The target is a dodecin domain-containing protein from Mesorhizobium.

Target sequence: MNIKTTNGRTVEDLVMEVIEAAPYGGIVSVKATIAAVREDGPHWEVTDCDLIEFIVEAAPAFGRAVAFDQRE

Starting nanobody, numbered sequentially: QLQLVESGGGLVQPGGSLRLSCAASGFTFSDYVMAWVRQPHGKGLEYIATILRKGDKTYYSDSVKGRFTISRDNAKNTLYLQMNSLKPEDTAMYYCARLGYEGGSIIDYKGQGTQVTVSS

Structure prediction before any mutation:
Amino acid sequence: MNIKTTNGRTVEDLVMEVIEAAPYGGIVSVKATIAAVREDGPHWEVTDCDLIEFIVEAAPAFGRAVAFDQRE
Amino acid sequence: QLQLVESGGGLVQPGGSLRLSCAASGFTFSDYVMAWVRQPHGKGLEYIATILRKGDKTYYSDSVKGRFTISRDNAKNTLYLQMNSLKPEDTAMYYCARLGYEGGSIIDYKGQGTQVTVSS
Repeated sequence: MNIKTTNGRTVEDLVMEVIEAAPYGGIVSVKATIAAVREDGPHWEVTDCDLIEFIVEAAPAFGRAVAFDQRE
Repeated sequence: QLQLVESGGGLVQPGGSLRLSCAASGFTFSDYVMAWVRQPHGKGLEYIATILRKGDKTYYSDSVKGRFTISRDNAKNTLYLQMNSLKPEDTAMYYCARLGYEGGSIIDYKGQGTQVTVSS
């Protein structure tokens, strides 16, 4: 994932906050995560593909799952 | 125009092996995280495996970890699934899936599938 620094914070930090808001062992919403990044501001110059790759990698590393079989 | 075409399915005995292929066209294959999912007859989709855009990291469901290997060849626009130690519960239609978020699902396109049947 391309790292962008704004005020010492990265887009990865924001995504991790959203992932950690889910209960441990719970399911991370890709839709909600992308929405949170976009609502934080247009300054994040990352694509949906960048975010999906980061979520797919990060969620299992922190004990969460990604829903593949459900519409959101 | 966008196509994912799965092949390599068939009938195999328990303990056997199959290699599935998925030919991609109509989009920049290397820009997308890819996955395999399967659907047993009369049941919902089950996640199998995921591979990152460069092919450098892979993830597996617990039901297939250690038996299946996902891989990709970005020069050939092809996704693969090596299936070893096949069991009757692996019987399903197997789909190649592109991960994106158009249309409200992380699977934004999936092919027509290839049938895998594991039976004596």

Every structure and effect described here is a computed prediction, with nothing measured.

## Round 1: positions 52, 53 and 59

Taken together, histidine in place of the binder's Leu52, aspartate in place of Arg53 and leucine in place of Tyr59 appear to strongly disfavor predicted binding. Arg53 originally forms salt bridges with target Asp50 and Glu53, which would probably repel aspartate. The variant has no reliable pose, and disturbed packing at the other two positions may also matter.

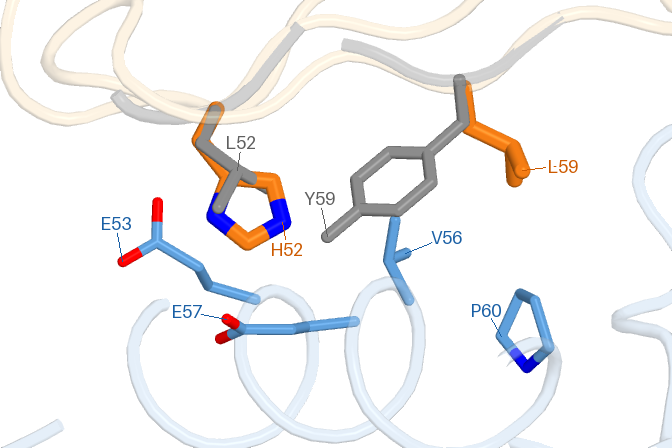
Leu59 and His52 overlaid on the parent pose near target Glu53, Val56 and Glu57, with old side chains gray, new ones orange and target residues blue. Throughout, dashed lines are the polar contacts of just the one model drawn; the text goes by what most predictions agree on, which may be fewer bonds.

## Round 2: positions 50, 100 and 106

Relative to the parent sequence, still the starting nanobody, isoleucine in place of Thr50, leucine in place of Gly100 and valine in place of Ile106 seem to disfavor modelled complex formation. The variant's placement is uncertain, but valine may fall short of target Val30 and Phe68, which Ile106 reaches.

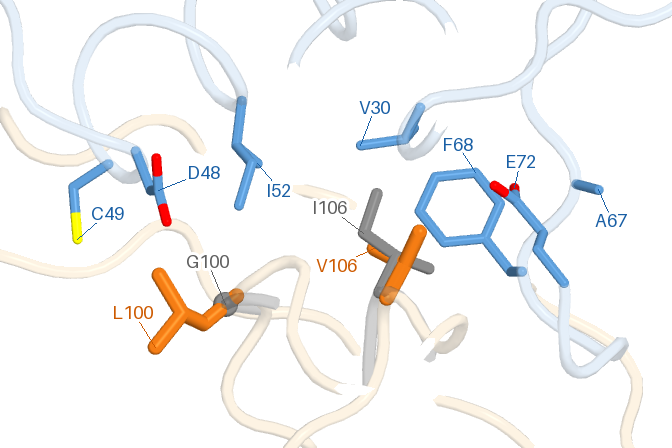
Val106 and Leu100 overlaid on the parent pose near target Val30, Asp48 and Phe68.

## Round 3: positions 100 and 106

Leucine in place of both Gly100 and Ile106 seems to greatly enhance predicted affinity. Where glycine only grazes target Ile52, Leu100 rests against target Asp48. Position 106 keeps target Val30 and trades Phe68 for Lys31 and Ile52, suggesting a better fit to this largely nonpolar patch. The whole binder also shifts, moving its Thr50 from target Val56 to Phe68, so the gain may be spread across the interface. This variant becomes the parent sequence.

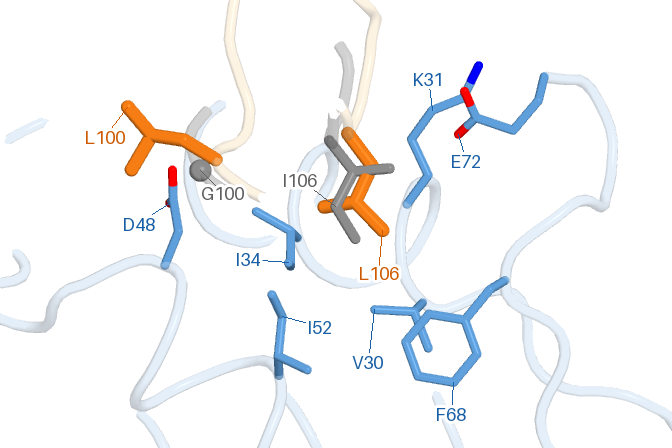
Leu106 and Leu100 near target Val30, Lys31, Asp48 and Ile52, with the old binder overlaid on the new pose.

## Round 4: positions 31, 52 and 59

As a set, glycine in place of Asp31, arginine in place of Leu52 and threonine in place of Tyr59 appear to weaken predicted binding sharply. In the parent, Leu52 and Tyr59 both cover target Val56, and Tyr59 hydrogen-bonds to target Glu57. No dependable pose emerges, but charged arginine and short threonine plausibly give up that cover.

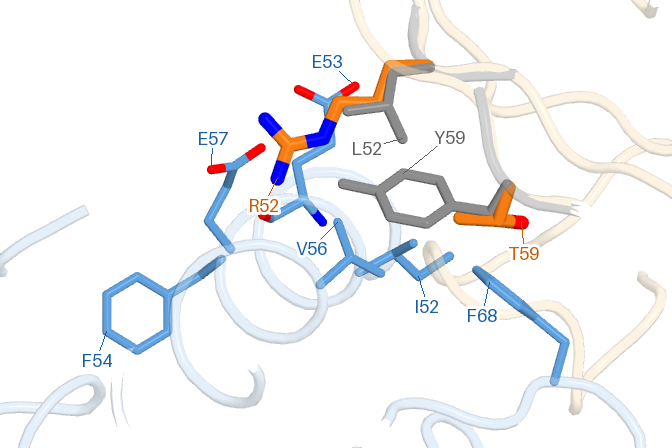
Arg52 and Thr59 overlaid on the parent pose near target Glu53, Val56 and Glu57.

## Round 5: positions 33 and 106

Compared with the parent sequence, isoleucine in place of Val33 and glycine in place of Leu106 seem to strongly disfavor modelled complex formation. Ile33 keeps valine's contacts with target Cys49, Ile52 and Glu53. Gly106 loses target Val30, Lys31 and Ile52 and merely brushes Gln70. The missing side chain is the likelier cause, even though binder Tyr101 picks up target Val30 and Ile52.

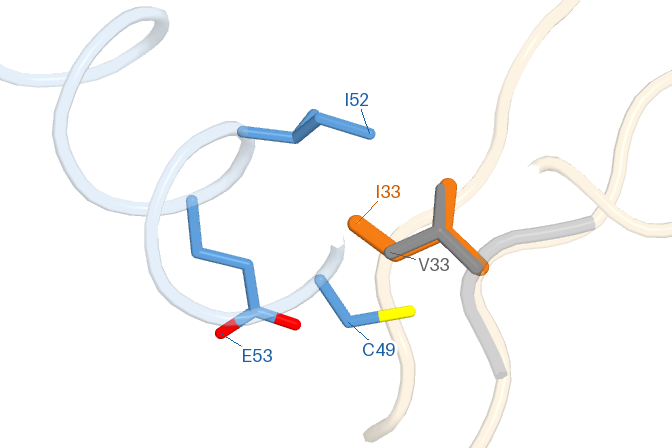
Isoleucine in place of Val33, beside target Cys49, Ile52 and Glu53.

## Round 6: positions 53 and 99

Lysine in place of Arg53 and phenylalanine in place of Leu99 seem to greatly diminish predicted affinity, leaving the pose unresolved. Lysine keeps the charge but may not span target Asp50 and Glu53 as arginine's broad tip does. Phenylalanine could also crowd target Ile52 and Phe68, where Leu99 sits.

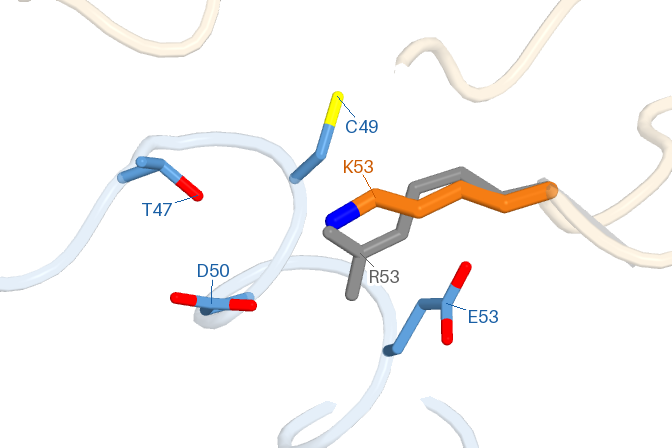
Lys53 overlaid on the parent pose near target Cys49, Asp50 and Glu53.

## Round 7: positions 32 and 53

Together, phenylalanine in place of Tyr32 and histidine in place of Arg53 appear to heavily disfavor predicted binding. The variant cannot be placed reliably. Since Tyr32 only skims target Cys49, suspicion falls on histidine, which is short and mostly uncharged, a poor stand-in for arginine's salt bridges.

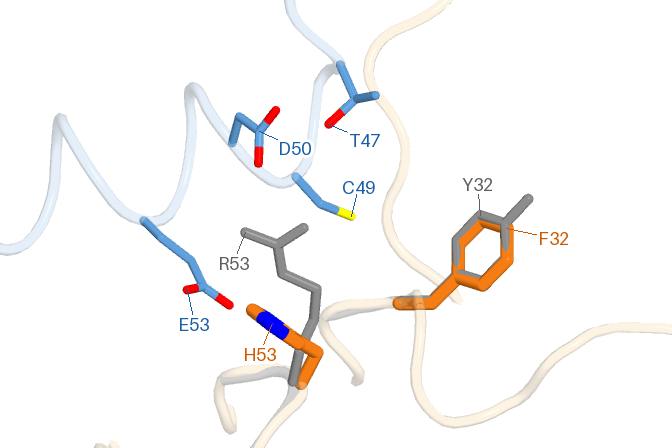
His53 and Phe32 overlaid on the parent pose near target Cys49, Asp50 and Glu53.

## Round 8: positions 33 and 106

Relative to the parent sequence, asparagine in place of Val33 and glutamine in place of Leu106 seem to severely hinder modelled complex formation, with no clear pose. Both original side chains lie against target Ile52. Burying polar amides there would probably cost hydrogen bonds to water without replacing them.

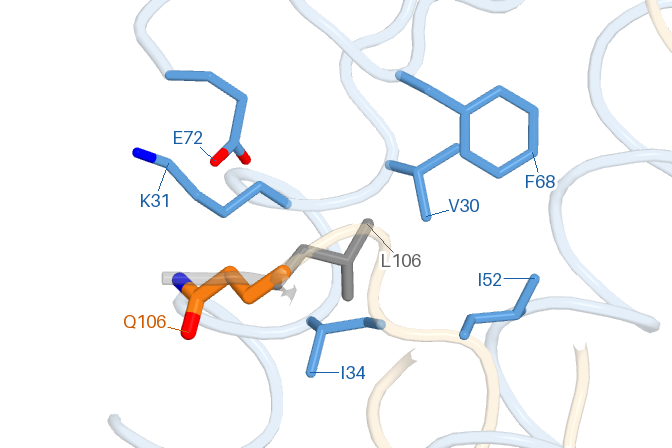
Gln106 overlaid on the parent pose near target Val30, Lys31 and Ile52.

## Round 9: positions 104 and 106

Aspartate in place of Gly104 and isoleucine in place of Leu106 seem to diminish predicted affinity steeply. Position 104 keeps its backbone hydrogen bond to target Lys31. Ile106 touches target Phe68 instead of Ile52, and binder Leu52 loses target Val56. This suggests that branching at 106 matters, although the two mutations are not separated.

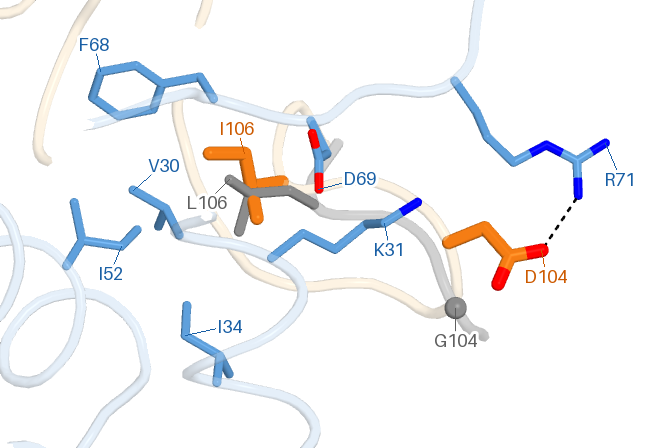
Ile106 and Asp104 near target Val30, Lys31, Ile52 and Phe68.

## Round 10: positions 32, 100 and 106

In combination, serine in place of Tyr32 and aspartate in place of both Leu100 and Leu106 appear to strongly disfavor predicted binding. The new contacts are uncertain. In the parent's arrangement, one carboxylate would face target Asp48 and the other nonpolar Val30 and Ile52, both probably costly.

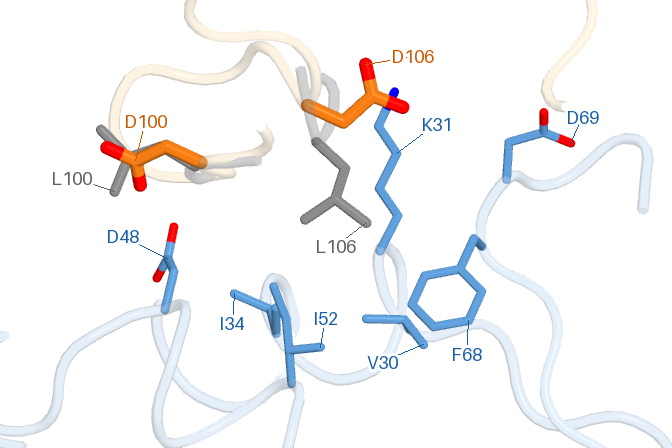
Asp106 and Asp100 near target Val30, Asp48 and Ile52.

## Round 11: positions 56 and 106

Against the parent sequence, asparagine in place of Asp56 and aspartate in place of Leu106 seem to make modelled complex formation far less favorable, without a trustworthy pose. Binder Asp56 has no lasting contact with the target, so the loss more likely comes from replacing nonpolar packing with charge at 106.

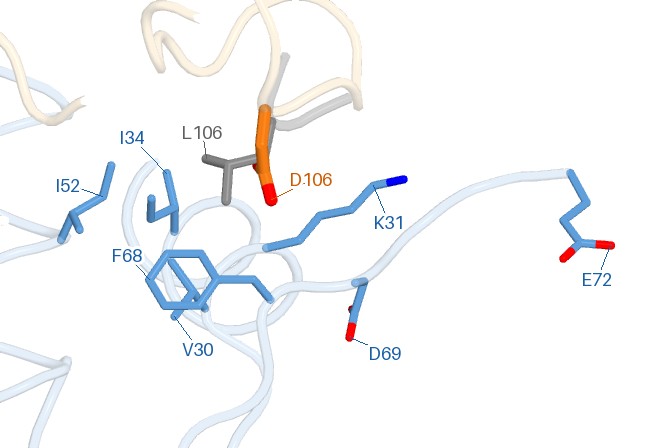
Aspartate in place of Leu106, near target Val30, Lys31 and Ile52.

## Round 12: positions 33, 52 and 100

Isoleucine in place of Val33, glycine in place of Leu52 and aspartate in place of Leu100 seem to greatly reduce predicted affinity. The pose is unsettled, but glycine removes a side chain that leans on target Glu53 and Val56, and aspartate may repel target Asp48.

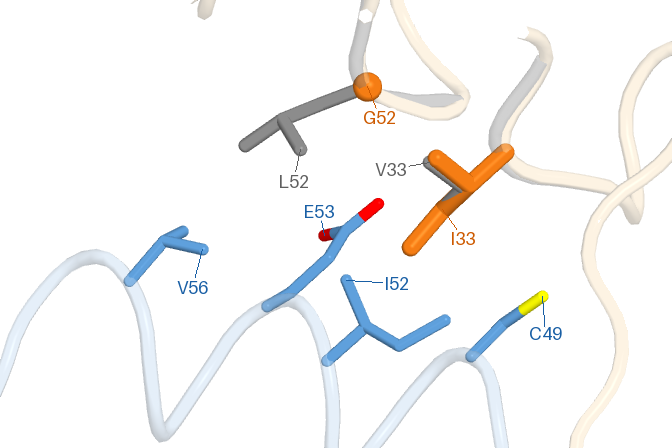
Ile33 and Gly52 overlaid on the parent pose near target Cys49, Glu53 and Val56.

## Round 13: positions 52 and 100

Taken on their own, glycine in place of Leu52 and aspartate in place of Leu100 appear to strongly disfavor predicted binding, so the previous loss does not require Ile33. Gly52 scarcely reaches target Glu53, and Asp100 sits close to the like charge of target Asp48. A new salt bridge from binder Lys57 to target Glu53 apparently cannot compensate.

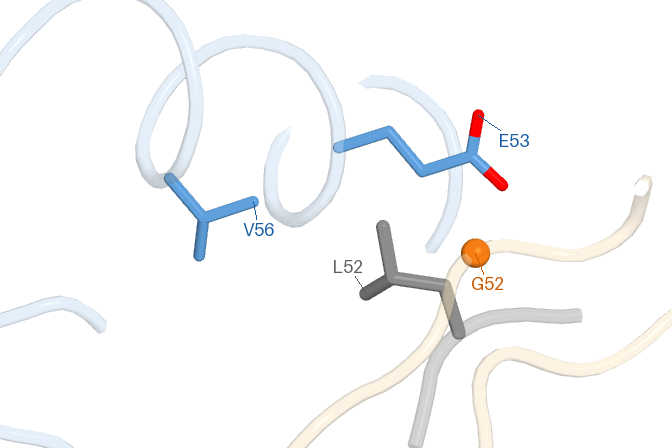
Glycine in place of Leu52, beside target Glu53 and Val56.

## Round 14: positions 32, 100 and 106

Relative to the parent sequence, serine in place of Tyr32, glycine in place of Leu100 and aspartate in place of Leu106 seem to sharply disfavor modelled complex formation. Gly100 keeps little contact with target Asp48. Asp106 hydrogen-bonds to the backbone of target Asp69 and Gln70 but leaves Val30 and Ile52, probably a poor exchange for leucine's packing.

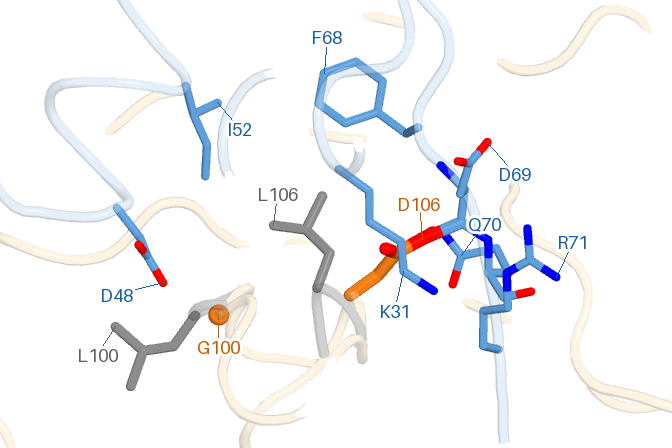
Asp106 and Gly100 near target Lys31, Asp48, Asp69 and Gln70.

## Round 15: positions 50, 100 and 104

Valine in place of Thr50, serine in place of Leu100 and aspartate in place of Gly104 seem to enhance predicted affinity. Val50 offers target Phe68 a fully nonpolar group of threonine's size. Ser100 hydrogen-bonds to target Asp48, plausibly suiting a carboxylate better than leucine does. Asp104 retains the backbone hydrogen bond to target Lys31 and may add charge attraction. No single mutation can take the credit, and all three join the parent sequence.

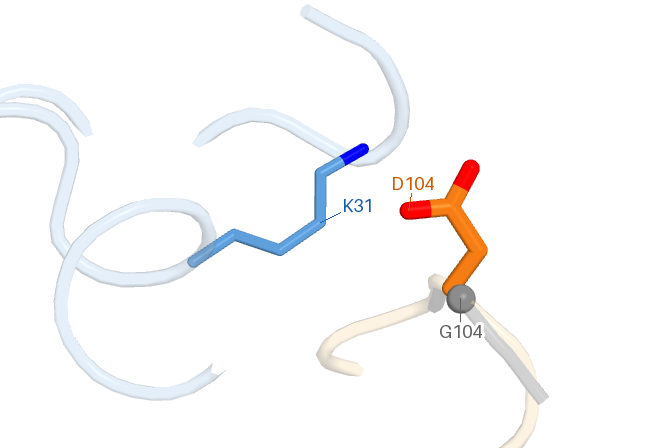
Aspartate in place of Gly104, beside target Lys31.

## Round 16: positions 33 and 50

As a pair, isoleucine in place of Val33 and threonine in place of Val50 appear to strongly disfavor predicted binding. Isoleucine may crowd target Cys49, Ile52 and Glu53, or threonine's hydroxyl may suit target Phe68 less well. Without a reliable pose, contacts cannot explain so large a loss from such modest changes.

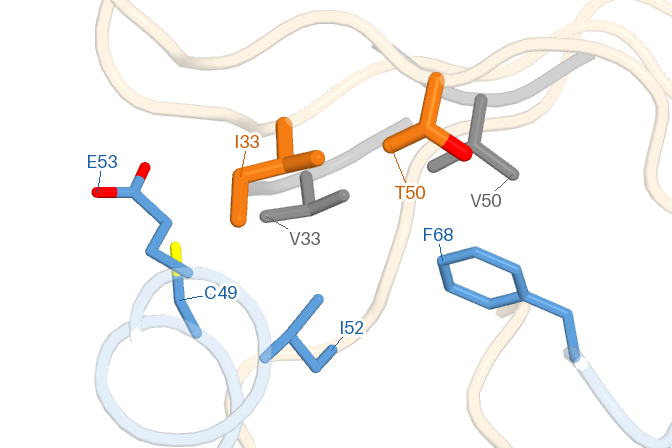
Ile33 and Thr50 near target Cys49, Ile52, Glu53 and Phe68.

## Round 17: positions 52 and 106

Compared with the parent sequence, lysine in place of Leu52 and phenylalanine in place of Leu106 seem to greatly disfavor modelled complex formation. The placement is again doubtful. Lysine may cover target Val56 poorly despite the nearby acidic Glu53, and a rigid ring may not fit against target Val30 and Ile52.

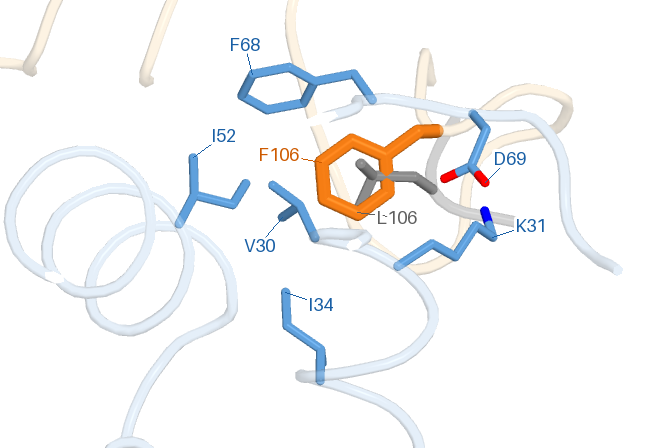
Phenylalanine in place of Leu106, near target Val30, Ile52 and Phe68.

## What the predictions favor

The best design comes from round 15, carrying Val50, Ser100, Asp104 and Leu106. It is predicted to bind far better than the starting nanobody, with moderate confidence in the interface.

Final sequence: QLQLVESGGGLVQPGGSLRLSCAASGFTFSDYVMAWVRQPHGKGLEYIAVILRKGDKTYYSDSVKGRFTISRDNAKNTLYLQMNSLKPEDTAMYYCARLSYEGDSLIDYKGQGTQVTVSS

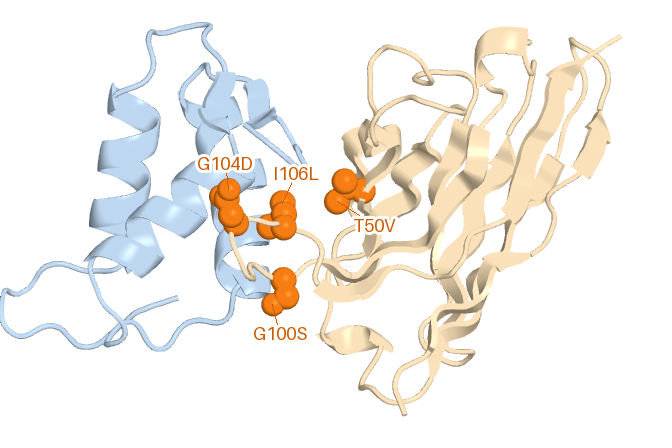
The final complex, with the target pale blue, the binder pale orange and mutated side chains as orange spheres.

The predictions favor aliphatic binder side chains on the target's nonpolar surface: Leu106 against Val30 and Ile52, Val33 and Leu99 against Ile52, Val50 against Phe68, and Leu52 against Val56. Binder Tyr47 and Tyr59 add packing on target Phe68, while binder Tyr101 lies along the target helix from Lys31 to Arg38.

Charged target residues are best matched with polar binder partners: Arg53 for Asp50 and Glu53, Lys57 for Glu57, Ser100 for Asp48 and possibly Asp104 for Lys31. Binder Tyr47, Lys57 and Tyr101 are never varied, and the other preferences are inferred from grouped mutations.

On the binder, the predictions argue against acids at 53 or 100, other replacements for Arg53, glycine or charge at 52, and a smaller, polar, aromatic or differently branched side chain in place of Leu106.